Side-chain replacements in a minibinder against a SnoaL-like domain-containing protein

The starting design is a 92-residue minibinder that lays two helices against its target, a SnoaL-like domain-containing protein.

Target sequence: MQQFRQAVEANDHDAMAATLAEDVVFSSPVAFKPYRGKELTAAILRAVTRVFEDLRYVKTVEDIGGRDHVLFFETRIDDVTVHGCDILHLNSDGLIDNFTVMVRPLSAAQALSKAMATEFAAEMGSMASEEKQDKQ

Starting binder sequence: GKEEIEQLREFLLDLMKAAFFSFQAIRFNLSKKSKKEGVDEEKVKEGKEELKKEKKAFVSDMSPAVELFKKNYGEDDKIVKAIERVLENILQ

Backbone model:
Amino acid sequence: MQQFRQAVEANDHDAMAATLAEDVVFSSPVAFKPYRGKELTAAILRAVTRVFEDLRYVKTVEDIGGRDHVLFFETRIDDVTVHGCDILHLNSDGLIDNFTVMVRPLSAAQALSKAMATEFAAEMGSMASEEKQDKQ
Amino acid sequence: GKEEIEQLREFLLDLMKAAFFSFQAIRFNLSKKSKKEGVDEEKVKEGKEELKKEKKAFVSDMSPAVELFKKNYGEDDKIVKAIERVLENILQ
């Protein structure tokens, strides 16, 4: 999981997307329903890199088989402190096929929900513009 | 592709619902503060004004995405209608 951590720390969106399986399932800390697909998950990750400020990974835990990883982080949204974790499962190709994010405390989840809605809305505008240009 | 594009408006709706509850929590806390003895009424008033401005800015930020979804899925699309309802509720 060093590749994903390094990509996040470098704010390298292409490198982050490269760690995802095509069929990755993403579970947001602020919505119950899981979402499926590499392109959607990559868009969520791009949006969140504009939301989180001064992100630091502070602890990692992995199982003996190296298939499940938990990356604990500390970050900030404006003046709101955010603690959270990325819970990652790797498939047989070493790609992330399950990606669950949890955050604490409640004020962090509240700030995240508002900020993510704004940044994800902006991502959808960019994706629609790129798709239209590619087809023409 | 196409499957992922269809999930985009559902995820945005989920984020907007979460944001609505976040705004409601702020509103509730301001209401509780205004009823406490010794309250600084000017600070409570400033907080209510800031909340109103934040809600308006939030809804304004959603408009380009909403118009895009209307164009692609129609004004009568179930998810588009749900999005518009949540945004109206945020402005209340």

On the binder's first helix, Leu8, Phe11, Leu12 and Leu15 gather around target Phe120, while Gln7, Glu10 and Asp14 make polar contacts with a target loop. The binder's second helix follows a helical stretch of the target from Lys114 to Lys132.

All structures here are predicted, and every change in binding is a computational model's judgment of them, not a measurement. Each design is compared with the parent sequence, the best so far, and its replacements are carried forward only if it comes out ahead.

1. Phe11Met/Met62Lys. Binder Phe11 sits among target Ser28, Tyr35, Ile44 and Phe120, and binder Met62 covers target Ala117, Thr118 and Ala121. The result is a large predicted loss. No reliable bound arrangement emerges. Removing an aromatic ring and putting a charge on a mostly nonpolar patch could each be responsible.

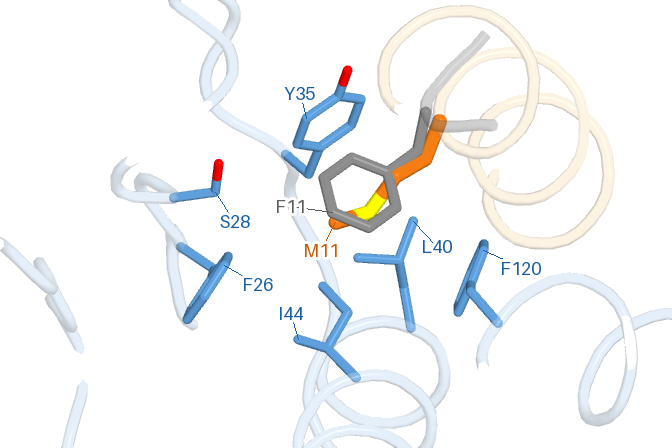
Phe11Met near target Tyr35, Ile44 and Phe120, with the old side chain gray, the new one orange and target residues blue. Dashes in these pictures mark polar contacts in a single prediction; a bond that most other predictions lack is treated as absent in the text.

2. Glu10Leu/Leu15Lys/Ala18Arg. In the binder, Glu10 forms a salt bridge with target Lys33, Leu15 rests on target Met116, Ala117 and Phe120, and Ala18 grazes target Val30 and Ser113. This design comes out far behind in the prediction. Its placement is uncertain, but losing an ion pair and burying a lysine are plausible costs.

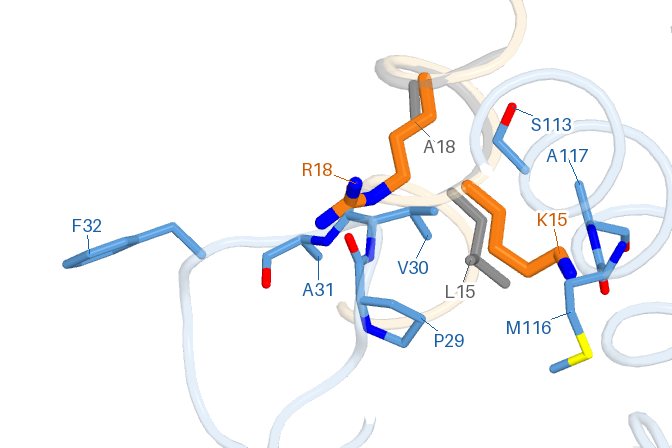
Leu15Lys and Ala18Arg, overlaid on the parent's pose, near target Val30, Ser113 and Met116.

3. Phe11Leu/Phe58Tyr. Binder Phe11 contacts target Tyr35, Ile44 and Phe120, while binder Phe58 lies against target Lys114 and Ala117. The pair is predicted to weaken binding greatly. The model cannot settle on a complex. Leucine may underfill the ring's space, or the added hydroxyl may lack a partner.

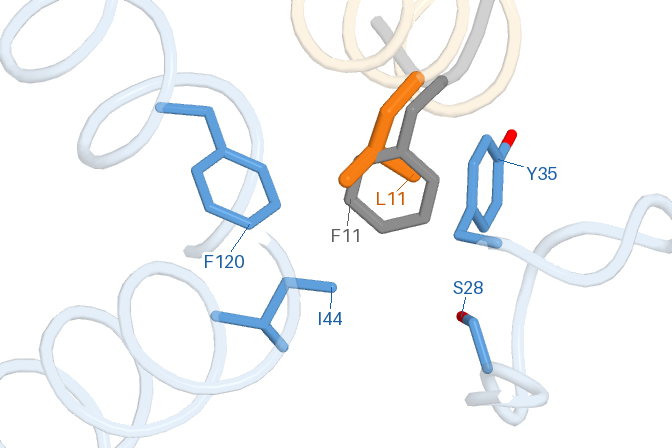
Phe11Leu with target Ser28, Tyr35, Ile44 and Phe120.

4. Asp14Glu/Met62Val/Asn72Lys. Binder Asp14 touches target Ala31 and hydrogen-bonds to Tyr35. On the second helix, Met62 covers target Ala117, Thr118 and Ala121, and Asn72 has no lasting contact. A predicted gain makes this the parent sequence. Binder Lys72 reaches target Ala128 and forms a salt bridge with Glu131, while binder Val62 retains target Ala121 and binder Glu14 only skims the loop. The new charge pair may help, though its effect is not isolated.

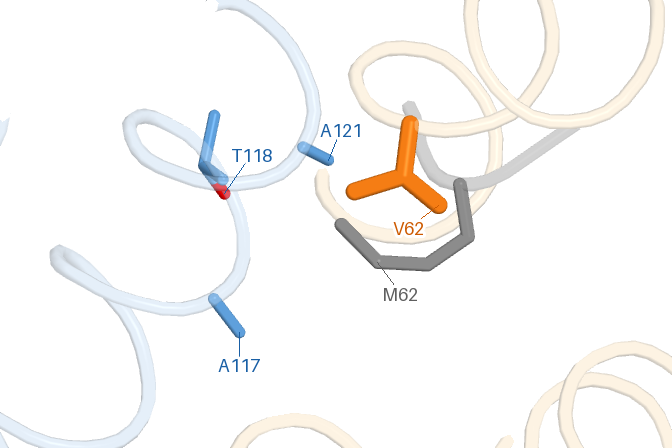
Met62Val beside target Ala117, Thr118 and Ala121.

5. Ala19Thr/Phe58Met/Phe69Val. Binder Ala19 and Phe58 both meet target Lys114, the ring also touching Ala117, and binder Phe69 leans on target Met124. The combination is predicted to be very damaging. Thr19 adds a hydrogen bond to the backbone of target Ser113, but binder Met58 and Val69 hardly reach the surface. Lost aromatic packing probably outweighs that bond.

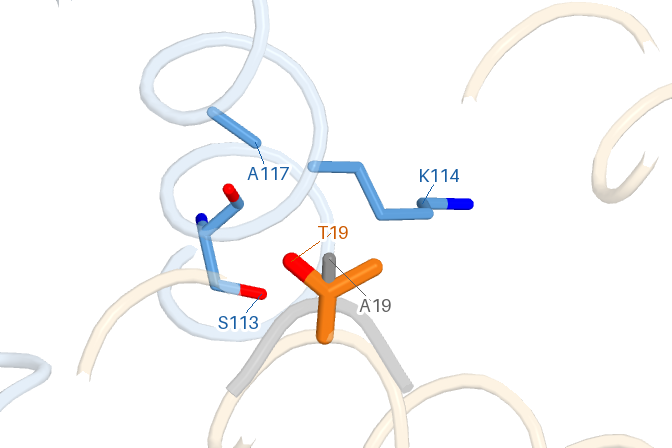
Ala19Thr beside target Ser113, Lys114 and Ala117.

6. Glu4Ser/Ala19Glu/Ile26Trp. Binder Glu4 hydrogen-bonds to the backbone of target Glu39 and Leu40. Binder Ala19 contacts target Lys114, which binder Ile26 only brushes. A large predicted loss follows, with no dependable pose. Serine may be too short for the backbone bonds, and the larger side chains may crowd the target helix.

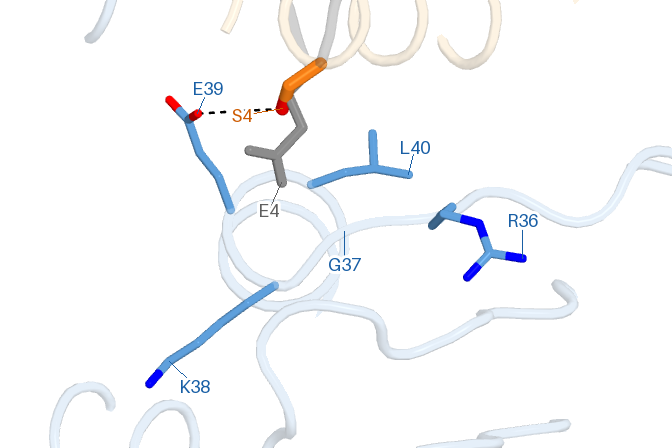
Glu4Ser with target Arg36 through Leu40.

7. Ser22Asp/Phe23Gln. Binder Ser22 touches target Gln110 and Lys114 and hydrogen-bonds to Ser113, while binder Phe23 lies on target Lys114. Predicted binding weakens sharply. The new contacts cannot be trusted, but the lysine's hydrocarbon stem may prefer nonpolar neighbors here, despite its charged tip.

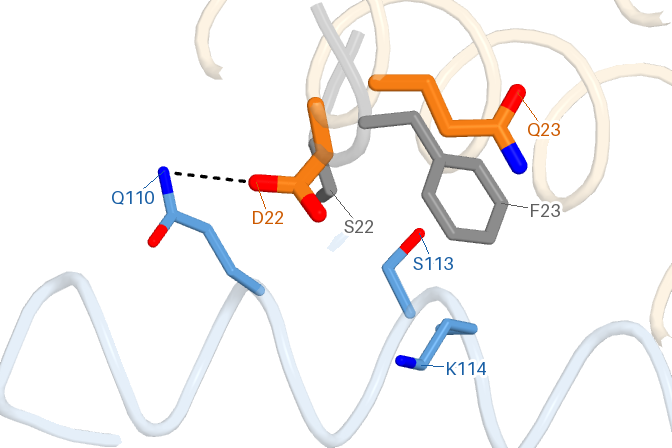
Ser22Asp and Phe23Gln near target Gln110, Ser113 and Lys114.

8. Gln7Met/Glu54Asp/Lys71Tyr. Binder Gln7 contacts target Tyr35 and Leu40 and hydrogen-bonds to the Arg36 backbone. Binder Glu54 pairs with target Lys114, and binder Lys71 grazes target Lys132. The design falls far behind in the prediction. Tyr71 settles against that last lysine, but the hydrogen bond and salt bridge vanish, as do binder Glu4's backbone bonds. Methionine lacks glutamine's amide, and aspartate is probably too short to reach its partner.

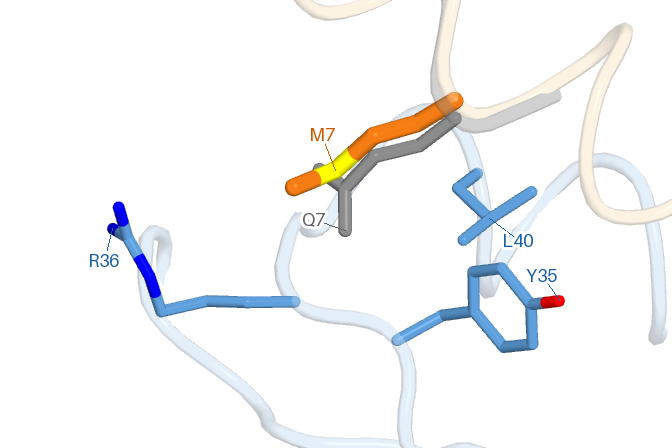
Gln7Met with target Tyr35, Arg36 and Leu40.

9. Gly1Tyr/Leu12Val/Phe23Glu. In the binder, Gly1 skims target Glu39, Leu12 fits against target Phe120, Ala121 and Met124, and Phe23 meets target Lys114. The predicted loss is large, and the binder's position is unresolved. Valine's shorter reach and lower helix propensity may contribute, as may removing the ring at position 23.

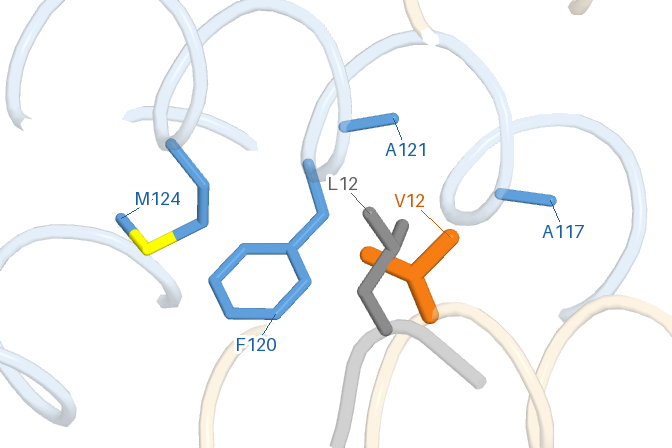
Leu12Val among target Ala117, Phe120, Ala121 and Met124.

10. Glu4Asp/Glu14Ala/Ala25Val. Binder Glu4 bonds to the target backbone at Glu39 and Leu40. Binder Glu14 lightly touches target Ala31 and Tyr35, as binder Ala25 does target Gln110. This design comes out behind in the prediction. Val25 makes firmer contact, but Asp4 loses the hydrogen bonds while staying near target Glu39, which likely leaves repulsion without compensation.

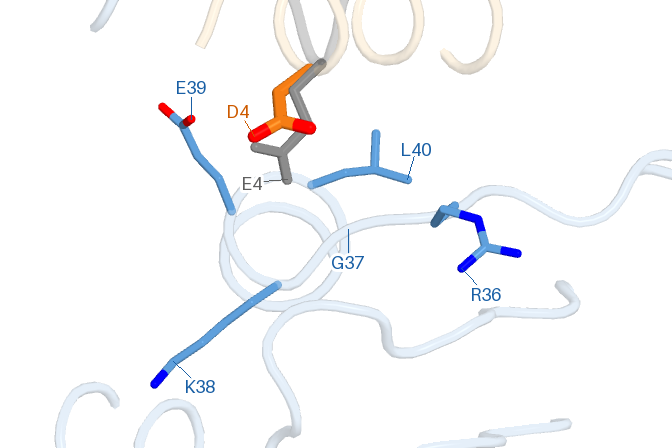
Glu4Asp near target Gly37, Glu39 and Leu40.

11. Gln7Phe/Met16Phe/Phe58His. Binder Gln7 bonds to the target Arg36 backbone, binder Met16 brushes target Ala117 and Ala121, and binder Phe58 covers target Lys114 and Ala117. Together the replacements are predicted to weaken binding severely. No convincing complex forms. Phenylalanine cannot supply the hydrogen bond, and histidine may be too polar for its site.

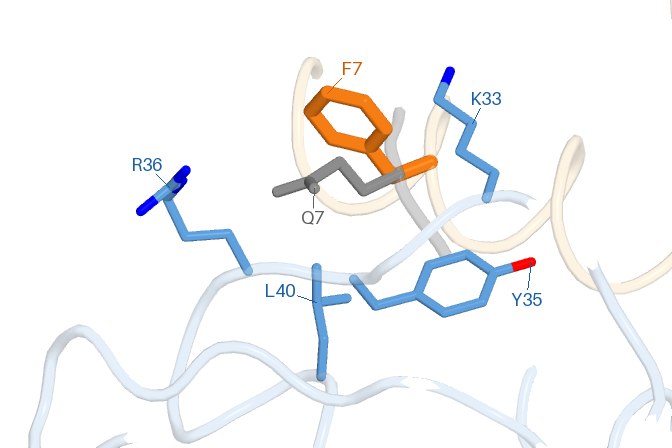
Gln7Phe with target Lys33, Tyr35, Arg36 and Leu40.

12. Ala19Met/Ile26Tyr/Ala65Val. Binder Ala19 and Ala65 sit against target Lys114 and Ala121 respectively, and binder Ile26 just reaches that lysine. The prediction shows a large loss. Without a reliable structure the cause stays open, although enlarging either alanine could hold the two proteins apart.

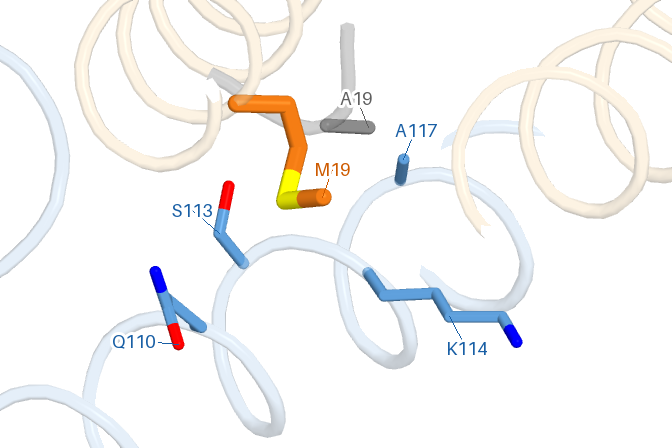
Ala19Met near target Ser113, Lys114 and Ala117.

13. Ile5Leu/Leu15Glu/Phe23Trp. In the binder, Ile5 grazes target Glu131, Leu15 rests on target Met116, Ala117 and Phe120, and Phe23 contacts target Lys114. The set is predicted to be highly damaging and yields no clear binding mode. Both charge signs at position 15 now accompany large losses, suggesting a need for a nonpolar residue, though neither is tested alone.

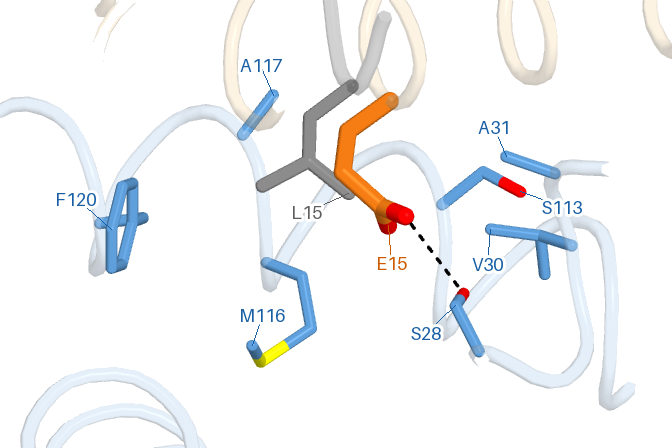
Leu15Glu with target Met116, Ala117 and Phe120.

14. Gln7Phe/Ala18Asn/Ser22Lys. Binder Gln7 and Ser22 hydrogen-bond to target Arg36 and Ser113 respectively, and binder Ala18 skims target Val30 and Ser113. The design trails the parent sequence by a wide predicted margin. Its docking is uncertain. Both bonds are probably lost, and the new lysine may repel target Lys114.

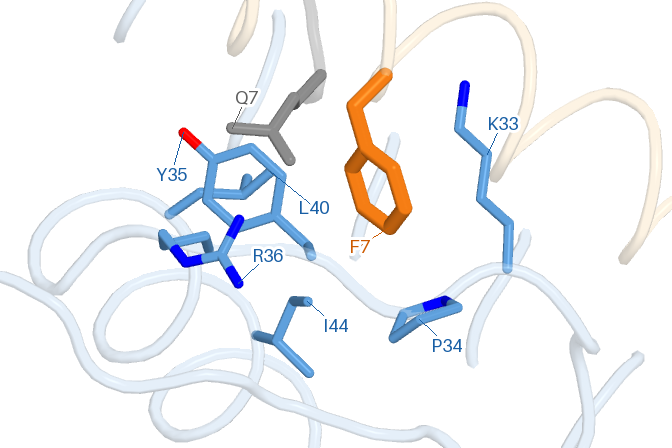
Gln7Phe near target Pro34, Tyr35, Arg36 and Leu40.

15. Glu4Tyr/Leu8Trp/Phe11Leu. Binder Glu4 bonds to the target backbone, binder Leu8 contacts target Leu40, Phe120 and Met124, and binder Phe11 spans from the target loop to Phe120. A large predicted loss results. Trp8 additionally reaches target Glu39, Ala43 and Met127, but Tyr4 makes only glancing contact and Leu11 gives up target Ser28 and Ala31. Leucine seems too small to bridge this site.

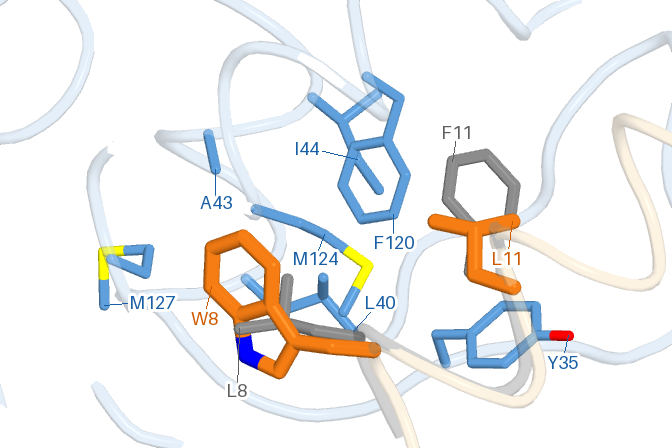
Leu8Trp and Phe11Leu among target Tyr35, Leu40, Phe120 and Met124.

16. Leu8Trp/Met16Tyr. Binder Leu8 lies against target Leu40, Phe120 and Met124, while binder Met16 scarcely meets target Ala117 and Ala121. Binding is predicted to weaken greatly. Trp8 again spreads over more surface and Tyr16 rests on target Ala117, yet binder Glu4 loses its bond to the target Glu39 backbone. The added bulk may disturb how the helix seats.

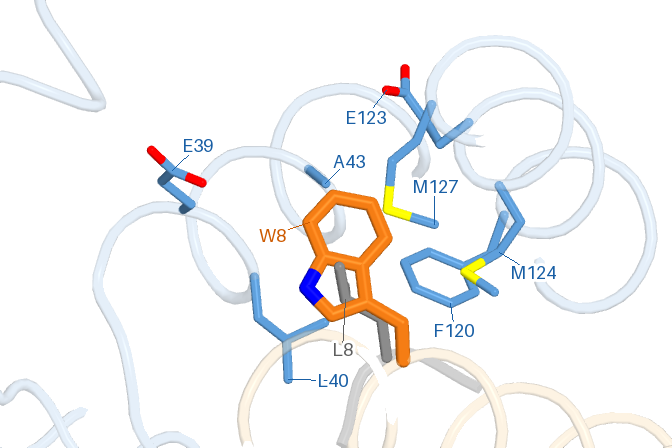
Leu8Trp with target Leu40, Ala43, Phe120, Met124 and Met127.

17. Leu8Ala/Ser22Ala. Binder Leu8 touches target Leu40, Phe120 and Met124, and binder Ser22 meets target Gln110 and Lys114 while hydrogen-bonding to Ser113. The pair is predicted to be advantageous and enters the parent sequence. Ala8 gives up target Leu40, which binder Glu4 now lies against, and Ala22 keeps its packing without the hydrogen bond. Alanine's small size and strong helix preference may improve the fit, but the two effects cannot be separated.

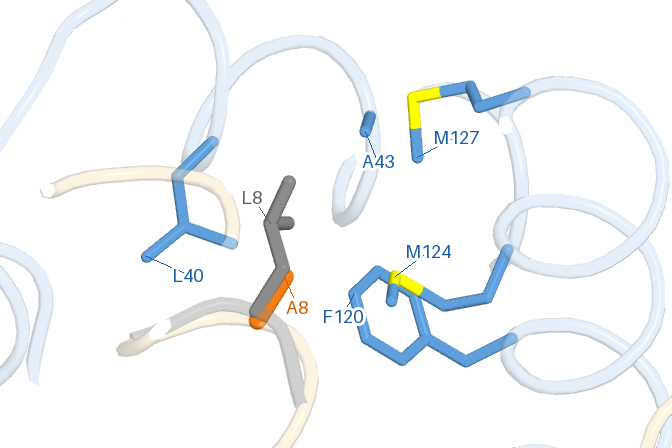
Leu8Ala near target Leu40, Phe120 and Met124.

18. Glu4Leu/Glu46Gln/Asp61Ala. Binder Glu4 now bonds to the backbone of target Lys38 and Glu39, close to the latter's negative charge. Binder Glu46 has no stable contact, and binder Asp61 brushes target Thr118. The design comes out ahead in the prediction and is kept. Leu4 lies against target Glu39, Leu40 and Met127, binder Ala61 and Phe58 both meet target Thr118, and Gln46 stays out of contact. Trading like-charge repulsion for nonpolar packing plausibly repays the lost hydrogen bonds.

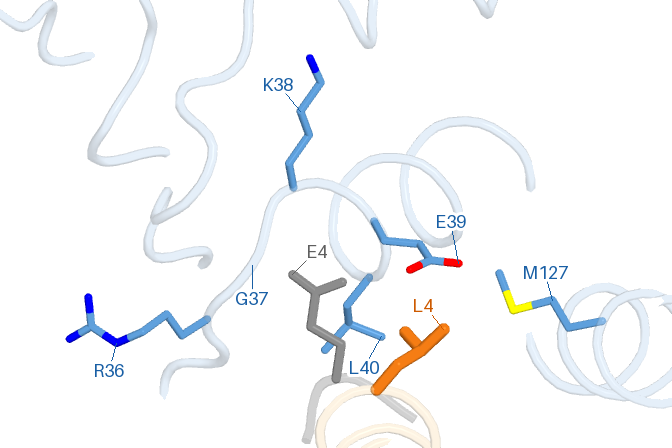
Glu4Leu with target Glu39, Leu40 and Met127.

Design 18 is the best overall, with a large predicted gain over the start. It carries Glu4Leu/Leu8Ala/Asp14Glu/Ser22Ala/Glu46Gln/Asp61Ala/Met62Val/Asn72Lys, and its interface is modelled with confidence.

Final binder sequence: GKELIEQAREFLLELMKAAFFAFQAIRFNLSKKSKKEGVDEEKVKQGKEELKKEKKAFVSAVSPAVELFKKKYGEDDKIVKAIERVLENILQ

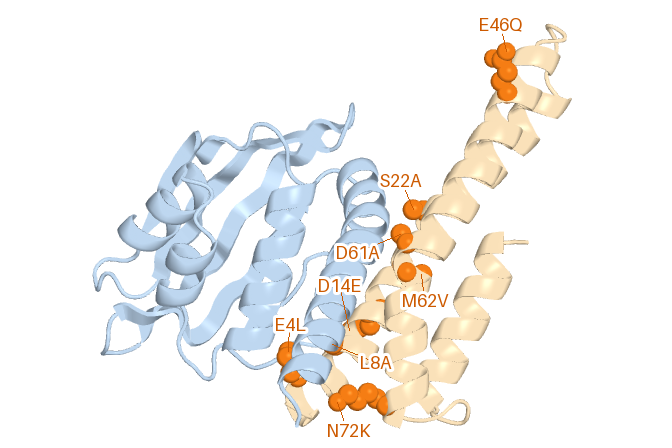
The final complex, with the target pale blue, the binder pale orange and side chains that differ from the start as orange spheres.

The predictions favor a nonpolar center, with binder Phe11, Leu12 and Leu15 around target Phe120, supported by binder Phe23 and Phe58 at target Lys114 and binder Phe69 at target Met124. They favor leucine at binder position 4 and small side chains where the helices meet: alanine at 8, 19, 22, 61 and 65, and valine at 62. Since replacements always come in groups, these individual preferences are inferences.

Around that center, the favored design pairs binder Glu10, Glu54 and Lys72 with target Lys33, Lys114 and Glu131 respectively. Binder Gln7 hydrogen-bonds to the target Arg36 backbone, and in the final model binder Glu14 bonds to target Tyr35 and the backbone of Phe32 and Lys33. The predictions argue against charges at binder positions 15, 22 and 62, added bulk at 8 and 19, replacing the interface phenylalanines, and giving up the amide of Gln7 or the reach of Glu54.